# Side-chain swaps in a minibinder against a GM2 activator-like protein

The surface that the binder covers is made up of short strands, loops and helical segments of a ganglioside GM2 activator-like protein from Neoheterodontei. All structures and binding outcomes here are computational estimates, and none has been measured.

Target sequence: MQHIVCFVAALSLASATLKFQLHECHTQNPILHLSNPHLSADTVHIPGPETGDVDVQILRPVDGSYTLDVHVQTHVLFGFVDVPCISNLGSCSYDLCGILSGQQFNNTHHCPLEIAASSPDFPCACPFDAGNYHLNPTTFQIPELSGLLKWLASGDYKVHFTIKNTRTSEVVACYDVQFTTAADCSGISCLFGRKRVSKRNAFGVAFTVDI

Starting minibinder, 69 residues: PSLEEAIEMFKNFAKMAGEEVDELLEELKNADDGDKQRKSDIIKMIGFILRARRKNFILLIEDAIRRAQ

Backbone model:
């Protein structure tokens, strides 16, 4: 009995929800600064609406010369493990202008409709001119994750991302981000016992596991 | 947790991991032969699940052994 109580307490500490935080790491010659980020909740529900805002200072033009490198870790029972790049989600590298404009997703708009409505003066297609910009509170509808991505729908995430000049590899932005996502039990956090887990066996029979 | 409790949790985790990997192996079997990227992604996900479950088990059992001494 006493050992079970100690074990539950240890699991509770290991399962602590990550608050949304954004922290700038050092760069020698930064191209931009992000400040005053706000999310409507520390836990992002998937699917569902999420509202965010941020200030962006662009120190010099951002064009097609840059790569965004993302390294993602997720919390498991005892610490963090790297999340691989799967279907362009996780620890991936992107063309910065491609991801920011949505053009790599066959998007015909320079700016997402949600941003255009909330922040008509906010740049969302390259080239981004130097200046100070504010993304007004903007609500995005986060879609349900499907296929292989369903395994990542719930969890505590730590993200390290850098912006590099693609040719020279000079790092011109560096940030650490953390946040929590929650969905019906289909992600790593559901597998490791922070929530009740609904599972189906190979025959489709549902069962529930507490961890 | 006691060592016996940690062993029972491991057995449950191993059963869950087997079911998860079986589901992904069925997806791999049913993937279009020409879709090499989807097959690669499925294999990466299997590896991720196995690494995550292995890490949890090793740390859980090692902690239980230390507490028993």
């Amino acid at each position: 009995m006493q050992h079970i109580v100690c074990f539950v307490a240890a699991l509770s500490l290991a399962s602590a929800t990550l608050k949304f935080q954004l922290h700038e790491c050092h760069t020698q010659n930064p191209i931009l600064h992000l400040s005053n980020p706000h999310l409507s909740a520390d836990t992002v529900h998937i699917p569902g609406p999420e509202t965010g805002d941020v200030d962006v200072q662009i120190l010099r033009p951002v064009d097609g010369s840059y790569t965004l490198d993302v390294h993602v870790q997720t919390h498991v029972l005892f610490g963090f493990v790297d999340v691989p790049c799967i279907s362009n989600l996780g620890s991936c590298s992107y063309d910065l202008c491609g991801i920011l404009s949505g053009q790599q997703f066959n998007n015909t708009h320079h700016c997402p409709l949600e941003i255009a409505a909330s922040s008509p003066d906010f740049p969302c297609a390259c080239p981004f001119d130097a200046g100070n910009y504010h993304l007004n509170p903007t609500t995005f509808q986060i879609p349900e994750l499907s296929g292989l991505l369903k395994w990542l729908a719930s969890g505590d995430y730590k993200v390290h991302f850098t912006i590099k000049n693609t040719r020279t590899s000079e790092v011109v932005a560096c940030y650490d981000v953390q946040f929590t996502t929650a969905a019906d039990c289909s992600g790593i956090s559901c597998l490791f016992g922070r929530k009740r887990v609904s599972k189906r066996n190979a025959f489709g029979v549902a069962f529930t596991v507490d961890i | 947790p006691s060592l016996e409790e940690a062993i029972e949790m491991f057995k449950n985790f191993a059963k869950m991991a087997g079911e998860e990997v079986d589901e992904l192996l069925e997806e791999l079997k049913n993937a279009d032969d020409g879709d090499k990227q989807r097959k690669s992604d499925i294999i990466k996900m299997i590896g991720f699940i196995l690494r995550a479950r292995r890490k949890n088990f090793i740390l859980l059992i090692e902690d239980a052994i230390r507490r028993a001494q």

Each round makes one swap in the binder and compares the result with the template, the best design up to that point.

## 1. p.Leu59Tyr

Tyrosine replaces Leu59 in binder helix 2. The starting design cannot be placed reliably on the target, so the leucine's contacts are unknown. Once the swap is made, the binder is predicted to grip the target more tightly, and the variant becomes the template. Tyr59 rests against target Phe78, suggesting that a pair of aromatic rings helps anchor the binder.

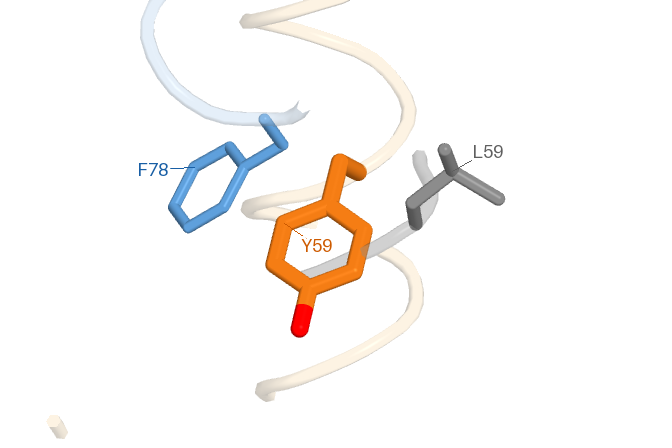
Binder p.Leu59Tyr, with the old side chain in gray, the new one in orange and target Phe78 in blue. Each close-up shows one of several predicted models, with close polar atoms joined by dashes; the text follows the consensus of the predictions, so the two can differ.

## 2. p.Asn56Gln

Binder Asn56, in helix 2, touches target Val76 and Leu77 and hydrogen-bonds to the backbone of Leu77 and Phe78. The change to glutamine is roughly neutral for predicted binding, and the template stands. Gln56 retains only the Leu77 contact, while binder Lys55 now reaches target Val76, which may partly offset the lost bonds.

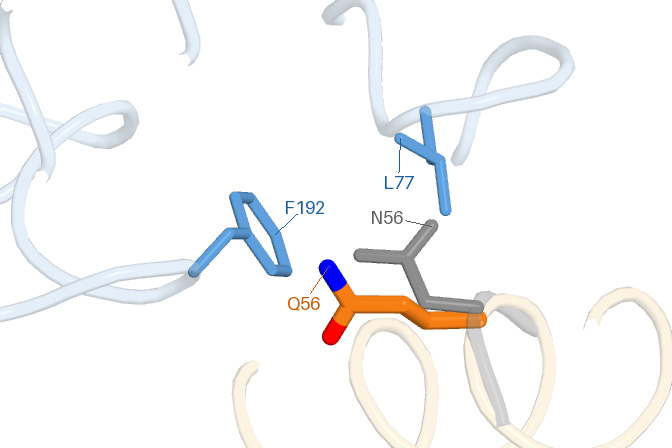
Binder p.Asn56Gln with target Leu77 and Phe192.

## 3. p.Ile42Tyr

Ile42, in binder helix 2, lies against target Leu148. Assuming the binder acquires tyrosine here, the complex is expected to be far less stable, so isoleucine stays. No reliable binding arrangement emerges, possibly because a large, polar-tipped ring does not fit where the compact aliphatic chain sits.

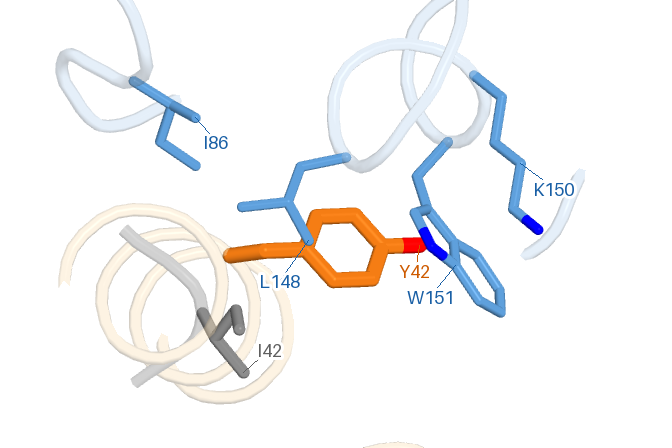
Binder p.Ile42Tyr with target Ile86, Leu148, Lys150 and Trp151.

## 4. p.Glu23Gly

Glycine replaces Glu23 of binder helix 1, which contacts target Trp151. In terms of predicted binding, the swap leaves the binder about on par with the template, and it is not kept. The binder shifts, Gly23 has no consistent partner, and binder Leu24 also leaves Trp151. The glutamate apparently contributes little overall.

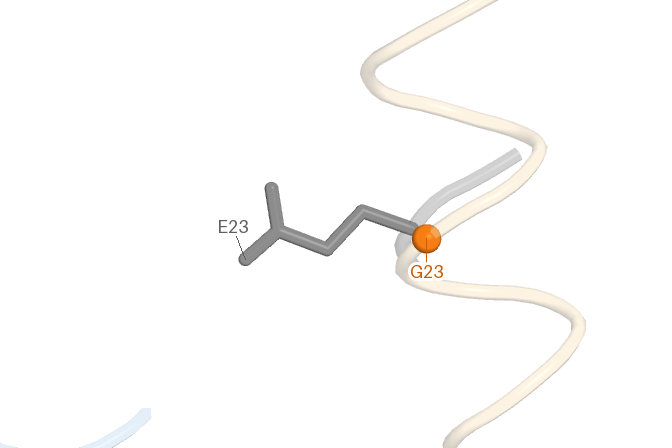
Binder p.Glu23Gly, with no target residue near enough to draw.

## 5. p.Glu20Gln

Binder Glu20, another helix 1 neighbour of target Trp151, becomes glutamine. The variant's predicted affinity rises far above the template's, and it is carried forward. In a shifted pose, Gln20 touches target Trp151, Ile188 and Leu191. Binder Met9 gains target Leu77 and Phe78, and binder Phe13 gains target Phe192, although some other contacts lapse. A neutral amide is probably easier to bury among these hydrophobic residues than a charged carboxylate.

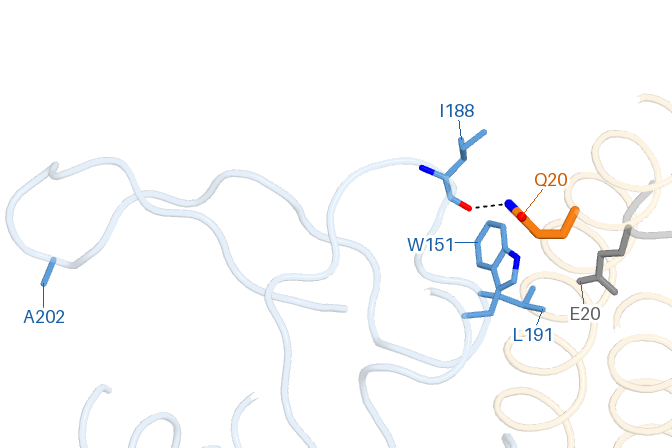
Binder p.Glu20Gln with target Trp151, Ile188, Leu191 and Ala202.

## 6. p.Asp41Val

Asp41, in binder helix 2, touches target Ile86 and hydrogen-bonds to target Ser87. Once valine takes its place, the modelled grip is far looser, and the swap is dropped. Val41 meets target Ile86 and Leu148, but the Ser87 bond disappears, the binder moves, and its Lys44 loses target Pro84. Added hydrophobic contact seems a poor substitute for a directional polar bond.

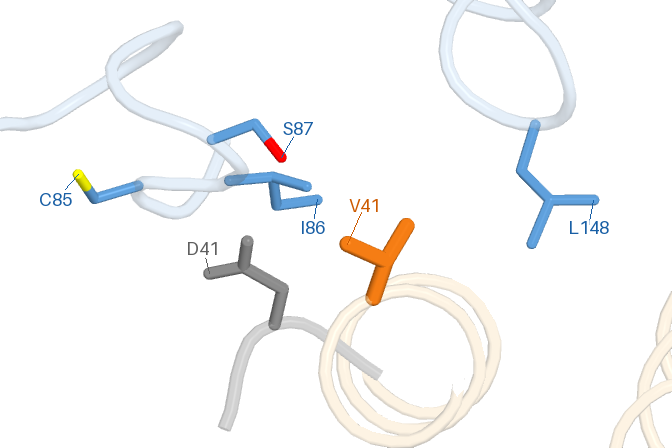
Binder p.Asp41Val with target Cys85, Ile86, Ser87 and Leu148.

## 7. p.Met9Leu

Binder Met9, in helix 1, rests on target Leu77 and Phe78. The change to leucine greatly hurts predicted binding, so methionine remains. The binder repositions, and Leu9 instead touches Val8 near the target's N terminus. Flexible, unbranched methionine may follow the contour of the Leu77–Phe78 loop in a way that branched leucine cannot.

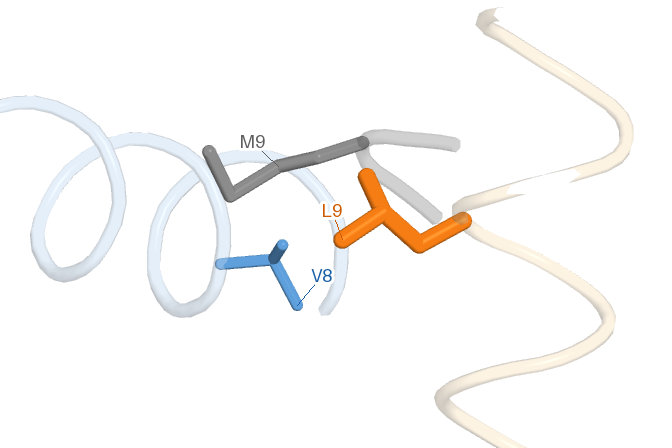
Binder p.Met9Leu with target Val8.

## 8. p.Asp41Phe

Phenylalanine replaces binder Asp41, the partner of target Ile86 and Ser87. With this swap, the complex is computed to be far less stable, and the template is unchanged. The variant has no dependable placement on the target. Like valine, phenylalanine cannot form the side-chain hydrogen bond to Ser87, and its bulk may add crowding.

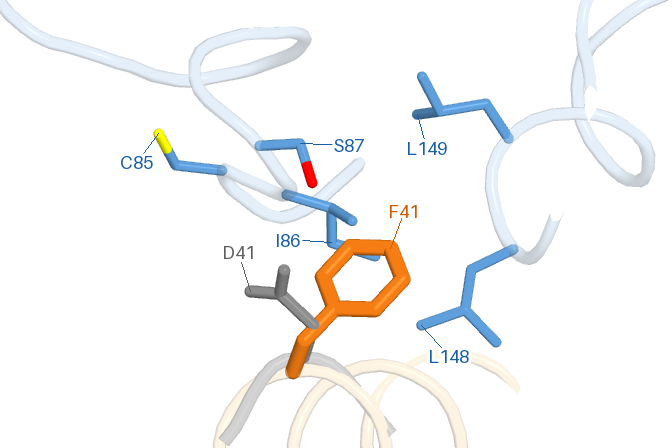
Binder p.Asp41Phe with target Cys85, Ile86, Ser87, Leu148 and Leu149.

## 9. p.Leu24Tyr

Leu24, in binder helix 1, only grazes target Leu148. In terms of predicted binding, tyrosine here makes the binder far inferior to the template, and it is not adopted. The variant's position is too uncertain to assign contacts. Since the leucine has so little direct contact, its role may be to support the packing of the binder's own helices.

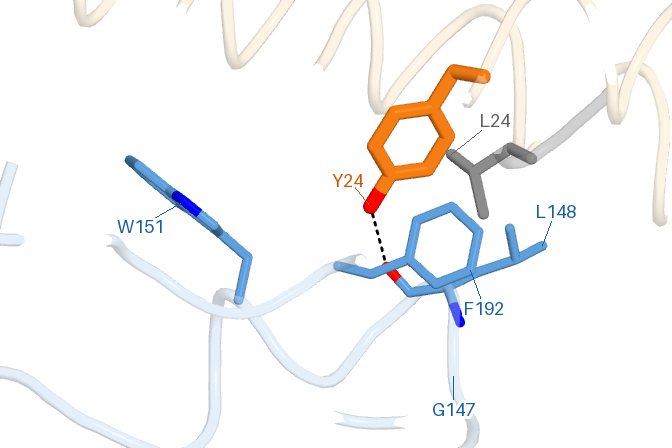
Binder p.Leu24Tyr with target Gly147, Leu148, Trp151 and Phe192.

## 10. p.Leu24His

The same binder leucine, at the edge of target Leu148, becomes histidine. The variant's computed affinity sinks far below the template's, so Leu24 stays. His24 contacts Leu148 and hydrogen-bonds to target Trp151, but the pose changes, and binder Met9, Phe13 and Met16 lose target Phe78, Phe192 and Leu191, respectively. Both polar rings tried here may disturb how helix 1 sits, a cost that a new hydrogen bond does not repay.

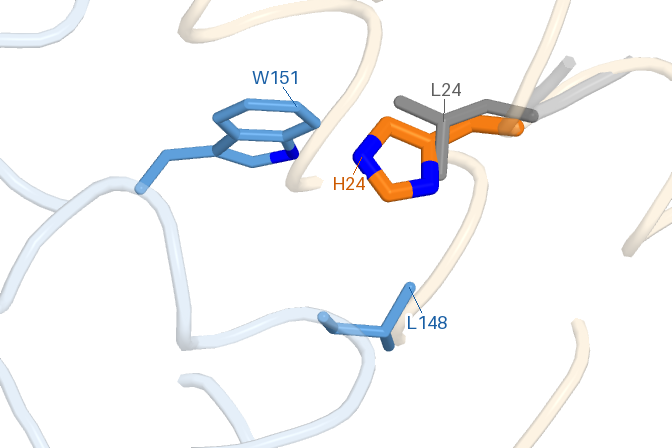
Binder p.Leu24His with target Leu148 and Trp151.

## 11. p.Lys55Phe

Binder Lys55, in helix 2, lies against target Val81. Once it is swapped for phenylalanine, the binder is expected to hold on about as tightly as before, and the template stands. Phe55 touches target Gly79 and Val81. Elsewhere the binder gains contacts with target Val76 and loses some with Phe192 and Asp82, changes that plausibly cancel.

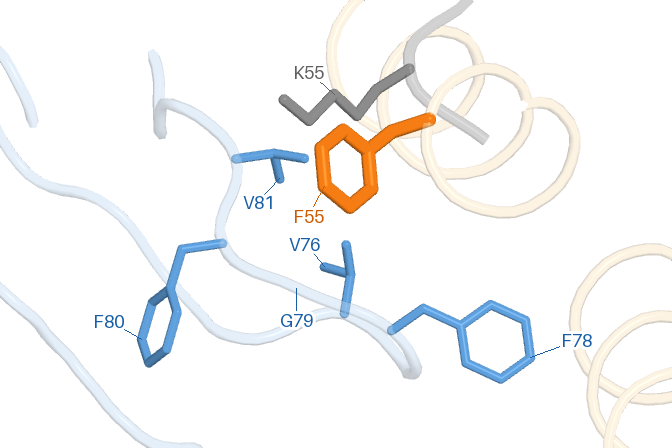
Binder p.Lys55Phe with target Val76, Phe78, Gly79, Phe80 and Val81.

## 12. p.Arg51Phe

Arg51, in binder helix 2, hydrogen-bonds to the backbone of target Asp82. The change to phenylalanine sharply hurts modelled binding and is discarded. Phe51 settles on target Val81, the binder shifts, and helix 1 gives up contacts with target Phe78, Leu191 and Phe192. The arginine's bond, which a phenyl ring cannot supply, may help align the binder along the strand.

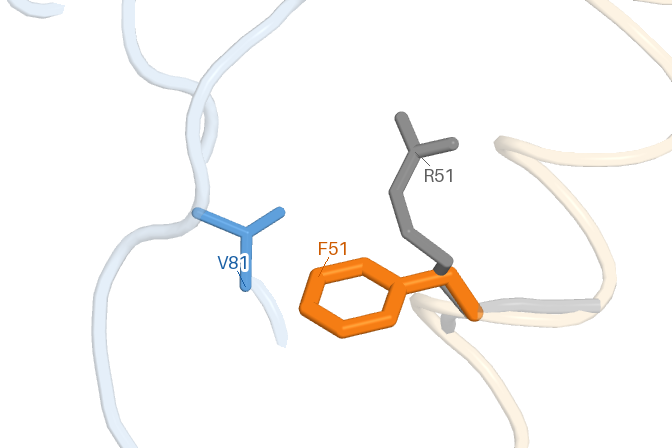
Binder p.Arg51Phe with target Val81.

## 13. p.Ala6Lys

Binder Ala6, in helix 1, touches target Phe78. Assuming the binder acquires lysine here, the complex is predicted to be more stable, and the variant becomes the template. Lys6 still contacts Phe78, while binder Phe10, Phe13 and Ile49 gain target Leu77, Val76 and Trp151, respectively, and a few other contacts fade. Lysine's long hydrocarbon stem may cover the ring better than a methyl group while leaving its charge in water.

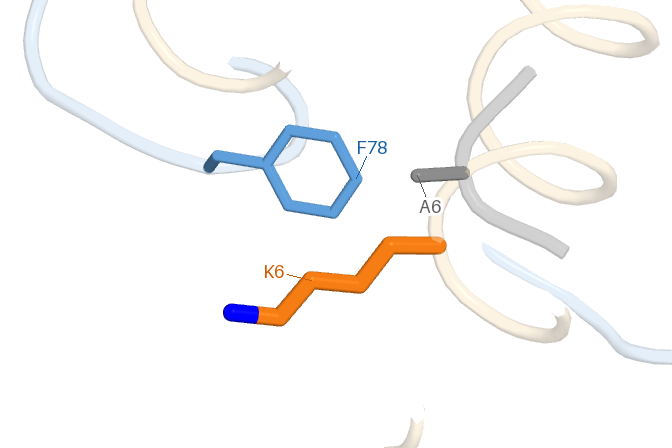
Binder p.Ala6Lys with target Phe78.

## 14. p.Phe48Glu

Phe48, in binder helix 2, nestles among target Thr74, Val81, Asp82, Val83, Pro84 and Leu152. In terms of computed binding, glutamate here makes the binder far inferior to the template, so phenylalanine is retained. The pose shifts, and Glu48 reaches only Pro84. A smaller, charged side chain probably leaves this largely nonpolar patch unfilled and is costly to bury.

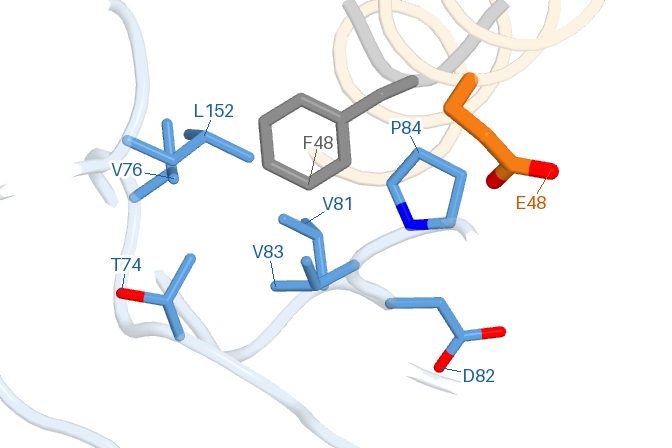
Binder p.Phe48Glu with target Thr74, Val76, Val81, Asp82, Val83, Pro84 and Leu152.

## 15. p.Lys44Trp

Tryptophan replaces Lys44 of binder helix 2, which touches target Pro84 and Ile86 and hydrogen-bonds to the backbone of target Cys85. The variant's predicted affinity falls below the template's, and the swap is not kept. Trp44 retains only Pro84. Lysine probably suits this loop because its stem can lie along nonpolar side chains while its amine reaches the backbone.

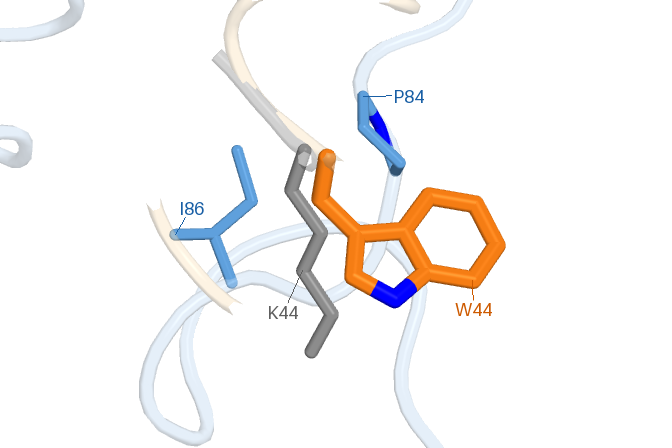
Binder p.Lys44Trp with target Pro84 and Ile86.

## The resulting design and the target's preferences

The best design is the template from round 13, which carries p.Ala6Lys, p.Glu20Gln and p.Leu59Tyr. It is predicted to bind far better than the start, and its interface is modelled with confidence.

Final sequence: PSLEEKIEMFKNFAKMAGEQVDELLEELKNADDGDKQRKSDIIKMIGFILRARRKNFIYLIEDAIRRAQ

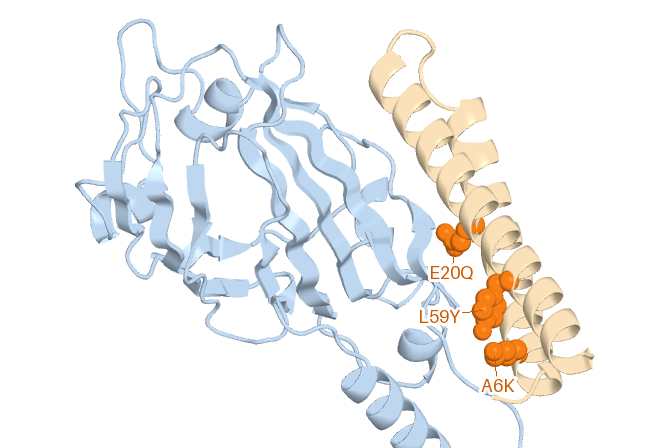
The final complex, with the target in pale blue, the binder in pale orange and the side chains that differ from the start as orange spheres.

The predictions favor a hydrophobic interface edged with hydrogen bonds. At its centre, binder position 48 calls for a large nonpolar side chain, here phenylalanine, against target Val81 to Pro84 and Leu152. Around the target's Leu77–Phe78 loop, the favored binder residues are an aromatic Tyr59, a flexible Met9 and a long Lys6. Beside target Trp151, neutral glutamine is preferred to glutamate at binder position 20, although its contacts with target Ile188 and Leu191 do not persist in the final model.

Along target Cys85 to Ser87, the predictions favor the hydrogen-bonding binder residues Asp41 and Lys44. Binder Arg51 is also preferred to phenylalanine, though its backbone bond is not among the final contacts. Binder positions 23, 55 and 56 tolerate the one swap tried at each, without clear gain.

The binder changes that the predictions disfavor are hydrophobic replacements at positions 41, 44 and 51, polar rings in place of aliphatic Leu24 or Ile42, leucine at position 9, and a negative charge at position 48.